# Shaping a minibinder for a stress-response A/B barrel protein

The target is a stress-response A/B barrel domain-containing protein from Hyphomicrobiales, possibly one domain of it: MIQHCVFLRFKAAVQEAEKQAIYAAIADLKDVVPGMLEVKAGANVSPEGLASGYNDGFIVTFEDEMVRDYYLKHPKHVEVGERIVGATDGGLAGILVFDLAH

The starting binder has 76 residues: RSLSEEEVAAVFARLSPFLFEEAKRFRERKKGEGVTQNDLYAFLKSAAAGRSDFDALDSAEKAQLLFDVIAAVERQ

Structure prediction before any mutation:
Amino acid sequence: MIQHCVFLRFKAAVQEAEKQAIYAAIADLKDVVPGMLEVKAGANVSPEGLASGYNDGFIVTFEDEMVRDYYLKHPKHVEVGERIVGATDGGLAGILVFDLAH
Amino acid sequence: RSLSEEEVAAVFARLSPFLFEEAKRFRERKKGEGVTQNDLYAFLKSAAAGRSDFDALDSAEKAQLLFDVIAAVERQ
Repeated sequence: MIQHCVFLRFKAAVQEAEKQAIYAAIADLKDVVPGMLEVKAGANVSPEGLASGYNDGFIVTFEDEMVRDYYLKHPKHVEVGERIVGATDGGLAGILVFDLAH
Repeated sequence: RSLSEEEVAAVFARLSPFLFEEAKRFRERKKGEGVTQNDLYAFLKSAAAGRSDFDALDSAEKAQLLFDVIAAVERQ
């Protein structure tokens, strides 16, 4: 099982509605990716001051690495990925990805 | 080395009929038990594992093959 964790530094001008639209577009991929099990998204609520500007994000649960890789290549995911890059501070630099296998 | 598009298509053509029949038998065996797409995926992954031509596919290609078979079975 894969937890695909995506932590984001959104540009200051990005509104909550745009963040929610991005998350909804990710969640919609569940309809076309068998084995995409769950999407959780929201603000970083850690009180420790250790976020390094990654104040928002989402976590996708996949059955395995094959499903994760299919998702990454899916045209609808590529579109949302471009939308995310346009919304993050520093583009790719504002995206931190951590994949946990268990 | 990765396979060409033509080599991938050849693997799909060889494995799809076999996996389709395996999925149909699995689904018929479980009739009335509520077989999900995830149940089919897990079963087909096990049925394909260790076959040299399946193993030569990359991870996304492996998932694509299994999803194509699931879609075909569900159209039945």

The site combines a target helix bearing Met66, Val67, Asp69, Tyr70 and Lys73 with the acidic loop residues Glu63 and Asp64 and the stretch from Pro34 to Leu37. Binder helices 2 and 4 lie against it.

All structures and binding effects here come from prediction, not measurement. Each design mutates the reference, the best binder so far, which is initially the starting sequence.

## The two contact helices

Consider Y41I. Binder Tyr41, in helix 2, packs against target Glu63, Asp64, Met66 and Val67 and hydrogen-bonds to Asp64. Relative to the reference, predicted affinity is sharply lowered. No reliable pose emerges, probably because isoleucine has neither the ring's reach nor its hydroxyl.

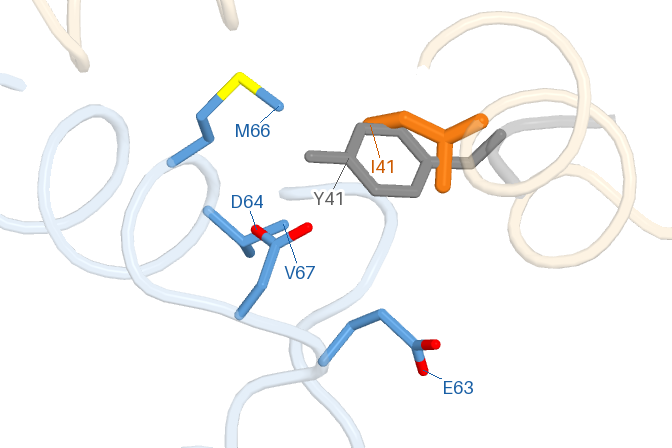
Y41I beside target Glu63, Asp64, Met66 and Val67, with the old side chain gray, the new one orange and target residues blue. Only one of the repeated predictions is pictured each time, with dashes for its possible hydrogen bonds; only those that persist from model to model count as bonds in the text.

Binder Ser59, in helix 4, touches target Met66 and hydrogen-bonds to Asp69. As long as S59G is included, the binder is predicted to outbind the reference by a wide margin. Glycine only grazes those residues, so added contact is not the explanation; it may let the helix settle more comfortably. This design becomes the reference.

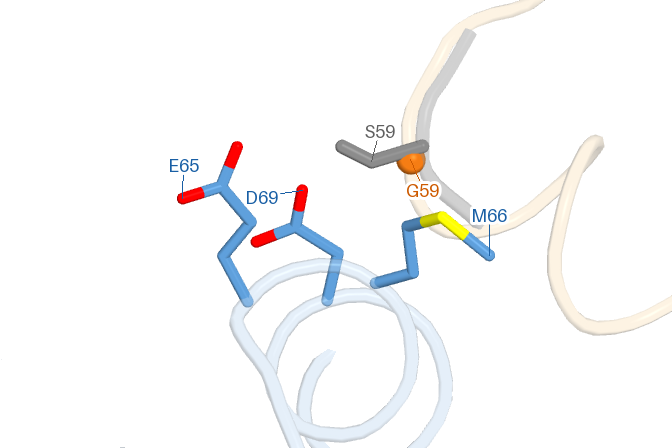
S59G near target Glu65, Met66 and Asp69.

Binder Ala63, in helix 4, rests on target Met66 and Tyr70. Assuming the binder acquires A63E, the modelled complex is much less stable. Its pose is uncertain, but a long, charged side chain plausibly fits poorly in this close, nonpolar contact.

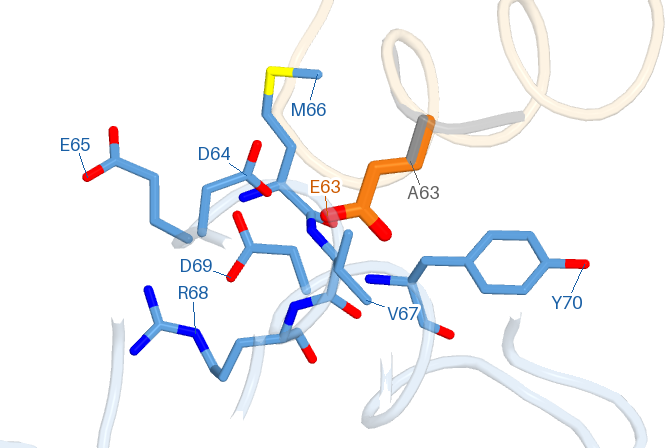
A63E laid onto the earlier pose, with target Asp64 through Tyr70.

Next door, binder Gln64 lies against target Tyr70. What Q64V does is greatly reduce predicted binding. No dependable pose remains; short, branched valine may be unable to follow the ring as glutamine does.

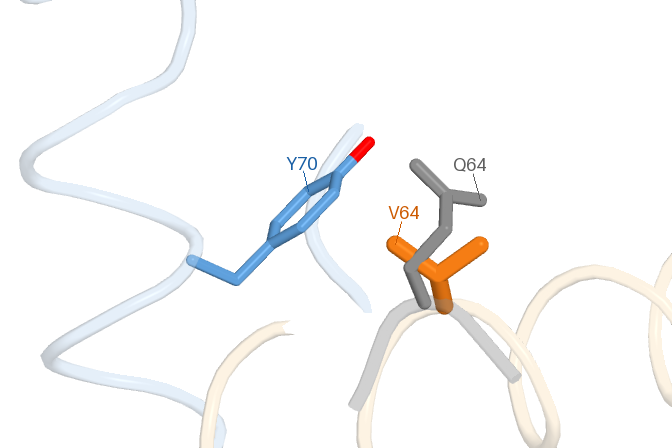
Q64V beside target Tyr70.

## The charged rim

Consider D58F, which replaces the binder loop aspartate that forms a salt bridge with target Lys73. Predicted affinity falls steeply, and the binder cannot be placed with confidence. Phenylalanine removes the charge pair and may also disturb the approach to helix 4.

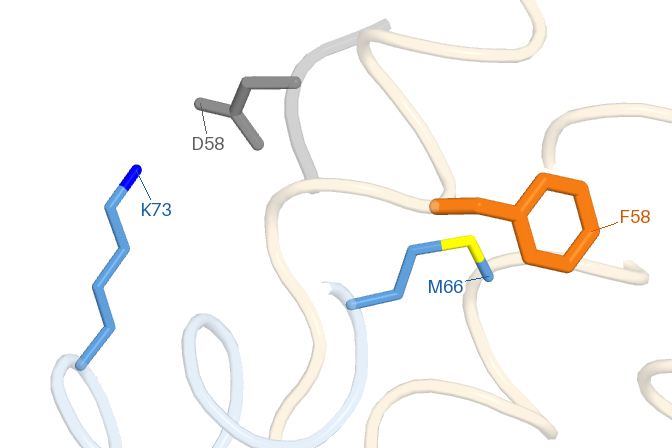
D58F laid onto the earlier pose, near target Met66 and Lys73.

Binder Ala42, in helix 2, makes no lasting target contact. With A42R included, the binder is expected to outbind the reference. Arginine packs against target Glu63 and forms a salt bridge with it, while binder Asn38 gains a hydrogen bond to the same residue. Pairing with this acid likely explains the gain, and A42R joins S59G in the reference.

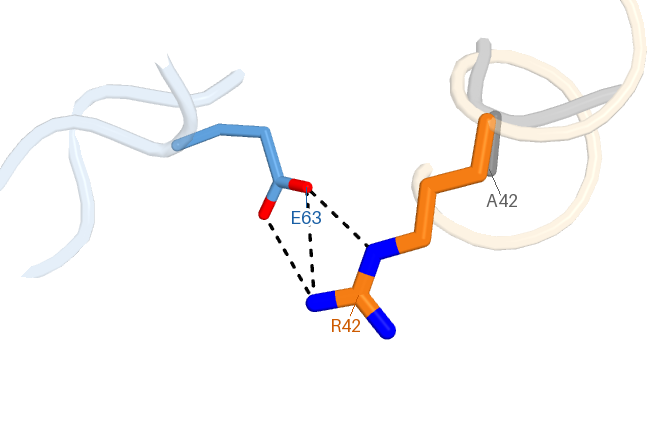
A42R beside target Glu63.

## The nonpolar patch

The next design combines S4T, A13R and F67A. Binder Ser4 and Ala13 lie outside the interface, whereas Phe67, in helix 4, covers target Pro34, Val67 and Tyr70. Assuming the binder acquires all three, the modelled complex is about as stable as before. Alanine keeps the Pro34 and Tyr70 contacts. Binder Gln37 and Asn38 gain hydrogen bonds to the target backbone, perhaps offsetting the loss of Asn38's bond to target Glu63 and Asp58's bridge to target Lys73. The reference stands.

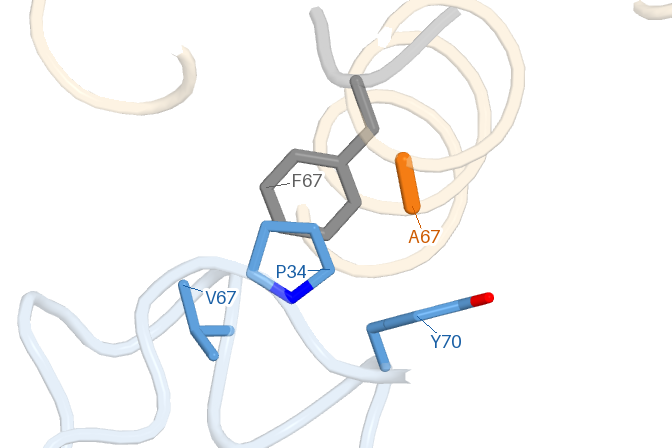
F67A with target Pro34, Val67 and Tyr70.

A63K returns to the binder alanine on target Met66 and Tyr70. What it does is cut predicted binding severely. Lysine forms salt bridges with target Glu63 and Asp64, but the pose shifts and binder Tyr41 loses its hold on Asp64. Since both charges fare badly here, the position probably needs a small, neutral residue.

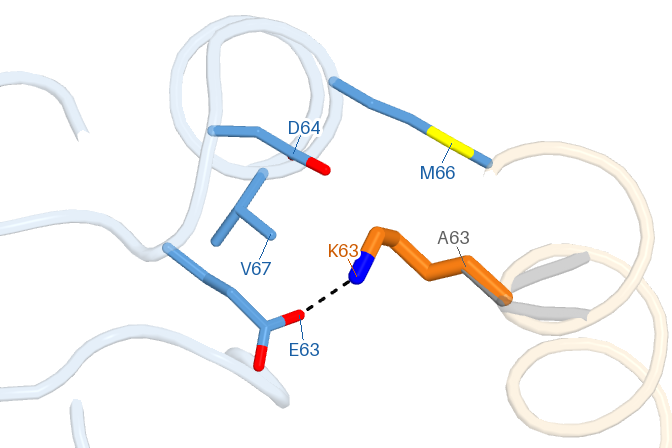
A63K with target Glu63, Asp64, Met66 and Val67, the old binder laid onto the new pose.

Consider F67V, which shrinks the binder ring covering target Pro34, Val67 and Tyr70. Predicted affinity is lowered. The new side chain reaches target Pro34 and Tyr70 but not Val67. Alanine made the same contacts in a design that held level, so lost bulk alone seems an insufficient explanation; valine's branching may suit the helix poorly.

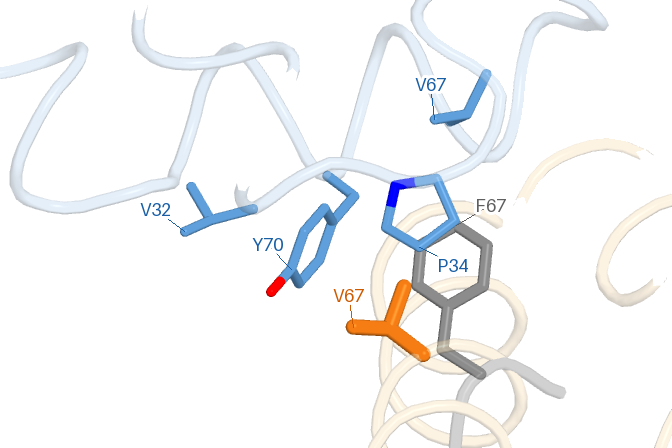
F67V with target Val32, Pro34, Val67 and Tyr70.

## The acidic loop and the binder's periphery

R42K, K45Q and F54Y come together. Binder Arg42 and Lys45 form salt bridges with target Glu63 and Asp64, respectively, while Phe54, in helix 3, brushes target Met66. As long as these mutations are included, the binder is predicted to underperform the reference badly. Lys42 still touches Glu63, and Gln45 and Tyr54 meet Met66, but both bridges vanish. That is a likely cause, though no mutation is isolated.

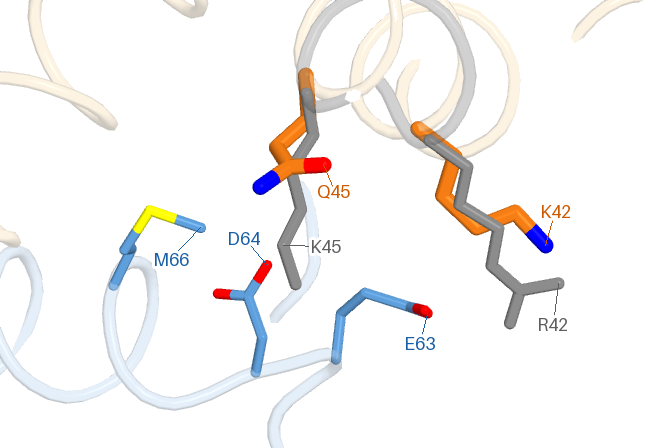
K45Q and R42K with target Glu63, Asp64 and Met66.

Another design joins E22R and E33Q, at binder positions without stable target contacts, to F67A over target Pro34, Val67 and Tyr70. Assuming the binder acquires this set, predicted complex stability is essentially unchanged, and the reference stays. Again alanine retains Pro34 and Tyr70, and binder Gln37 and Asn38 find the target backbone as the Asn38 and Asp58 links to target Glu63 and Lys73 lapse. The large ring appears dispensable in these combinations.

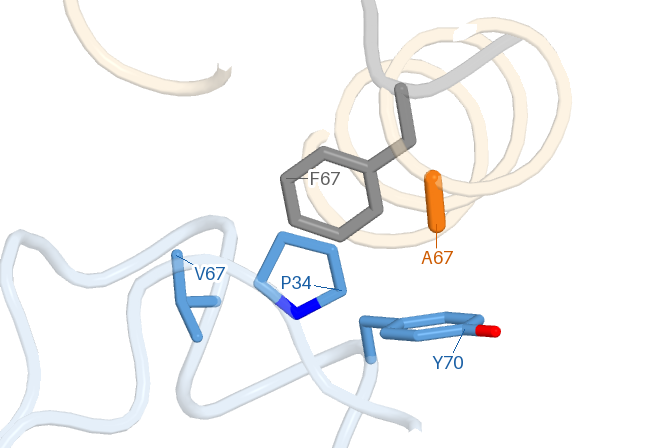
F67A against target Pro34, Val67 and Tyr70.

Binder Asp53, in helix 3, has no persistent target partner. What D53E does is leave predicted binding much as it was. Glutamate keeps the charge and likewise finds no partner. It is not carried forward.

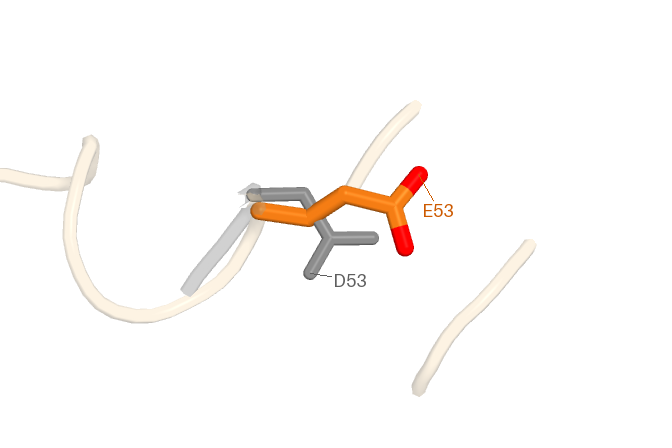
D53E, with no target residue close enough to draw.

## The central contacts

Consider A63E, Q64N and F67R together, replacing three binder residues that touch target Tyr70 and, between them, Pro34, Met66 and Val67. Predicted affinity is drastically lowered, with no trustworthy pose. Two new charges on this largely nonpolar patch are probably unwelcome, but A63E alone was already very damaging, so little follows about the others.

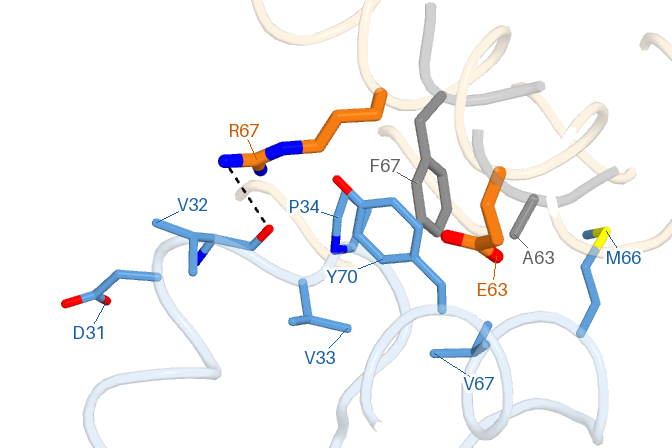
F67R and A63E with target Asp31 through Pro34, Met66, Val67 and Tyr70.

Y41H alters the binder tyrosine that spans target Glu63, Asp64, Met66 and Val67. With it included, the binder is expected to fall far behind the reference. No convincing pose appears. Histidine is aromatic and can hydrogen-bond, but like isoleucine it is shorter, suggesting that tyrosine's reach to Asp64 matters.

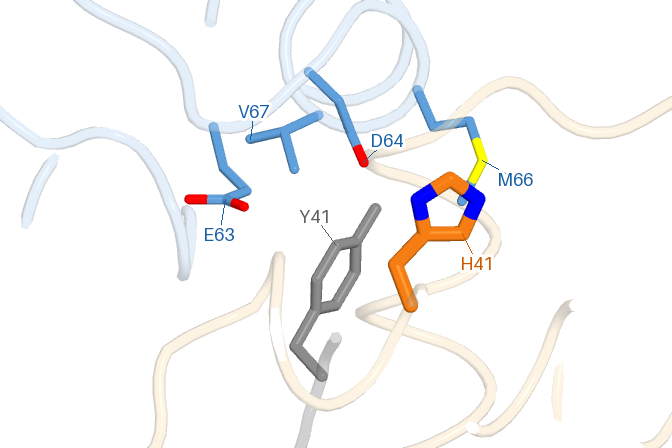
Y41H laid onto the earlier pose, with target Glu63, Asp64, Met66 and Val67.

## Along helix 4

Binder Ala60 sits against target Asp69 and Lys73. Assuming the binder acquires A60M, the modelled complex is less stable. Methionine contacts Tyr70 and Lys73 instead, while binder Asp58 loses target Lys73 and binder Ala63 loses target Met66. The added bulk may push the helix out of place.

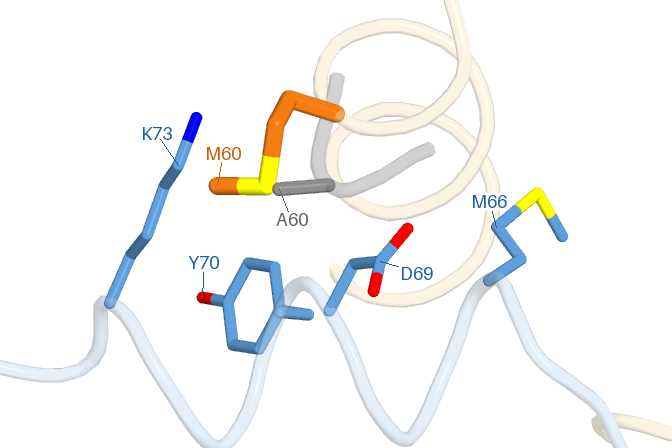
A60M with target Met66, Asp69, Tyr70 and Lys73.

Binder Leu66 only skims target Met66. What L66Q does is weaken predicted binding greatly. Glutamine skims it too, and binder Lys45 gains contact with it, so the contacts do not explain the loss. Leucine may support the binder's own helix packing.

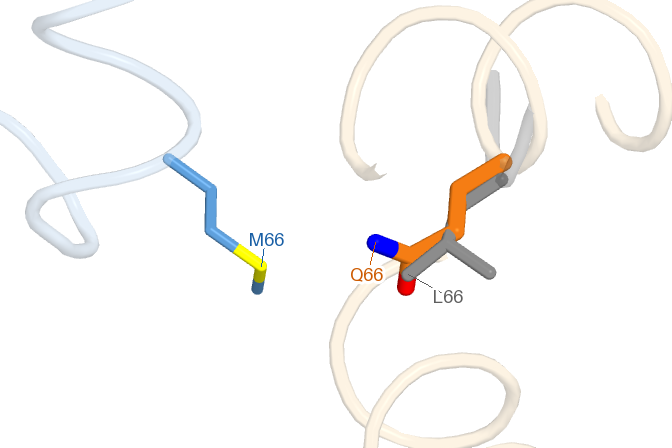
L66Q near target Met66.

Consider A60V, again at the binder alanine facing target Asp69 and Lys73. Predicted affinity is lowered. Valine keeps both contacts and adds Tyr70, and binder Gln64 hydrogen-bonds to that tyrosine, yet binder Asp58 again loses its salt bridge. As with methionine, extra bulk seems to cost more than it earns.

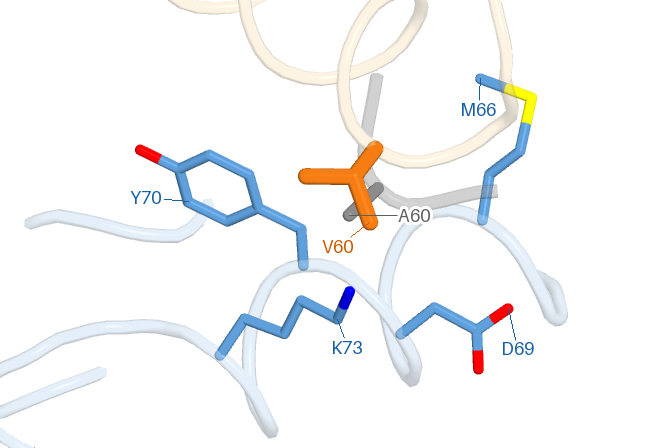
A60V with target Met66, Asp69, Tyr70 and Lys73.

A10G, Q37A and F67A are introduced together. Binder Ala10 is outside the interface, Gln37 grazes target Pro34, and Phe67 covers target Pro34, Val67 and Tyr70. As long as all three are included, the binder is predicted to outbind the reference. Ala37 still grazes Pro34, and Ala67 keeps Pro34 and Tyr70. Binder Tyr41 now reaches target Pro34, while binder Asn38 trades target Glu63 for the Gly35 backbone and Leu37. Smaller side chains may let this loop nestle closer, though no single mutation can be credited. All three are kept.

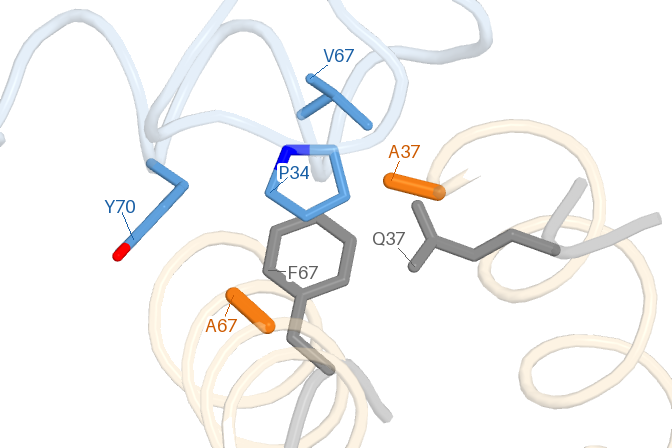
F67A and Q37A with target Pro34, Val67 and Tyr70.

## The interface as a whole

The best design carries A10G, Q37A, A42R, S59G and F67A: RSLSEEEVAGVFARLSPFLFEEAKRFRERKKGEGVTANDLYRFLKSAAAGRSDFDALDGAEKAQLLADVIAAVERQ

It is predicted to bind far better than the starting binder, with a confidently modelled interface.

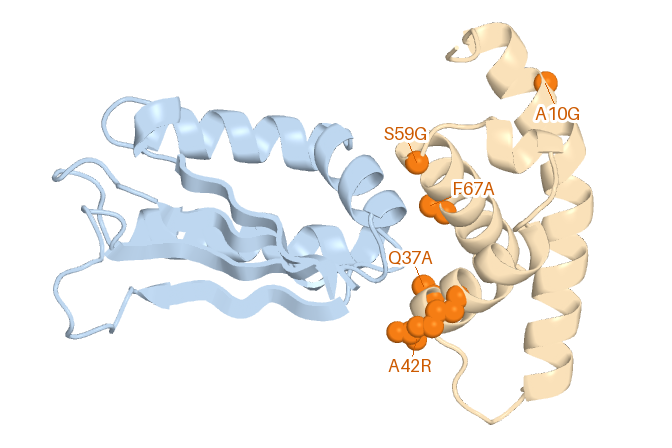
The final complex, with the target pale blue, the binder pale orange and side chains that differ from the start as orange spheres.

On binder helix 2, the predictions favor tyrosine at 41, packed among target Pro34, Gly35, Glu63 and Val67 and hydrogen-bonded to Asp64. Beside it, binder Arg42 and Lys45 pair with target Glu63 and Asp64, and binder Asn38 holds the target's Gly35 backbone.

On helix 4, they favor small residues facing the target helix: glycine at 59 and alanine at 60 and 63. Binder Gln64 rests on target Tyr70, Lys62 on target Met66 and Ile70 on target Pro34. Alanine suffices at binder position 67 in the combinations tried. Binder Asp58 and Leu66 are worth keeping, although neither makes a firm target contact in the final model.

The predictions argue against shortening binder Tyr41, giving up both salt bridges to the acidic loop, adding bulk at 60, placing a long charged residue at 63, or putting valine at 64 or 67.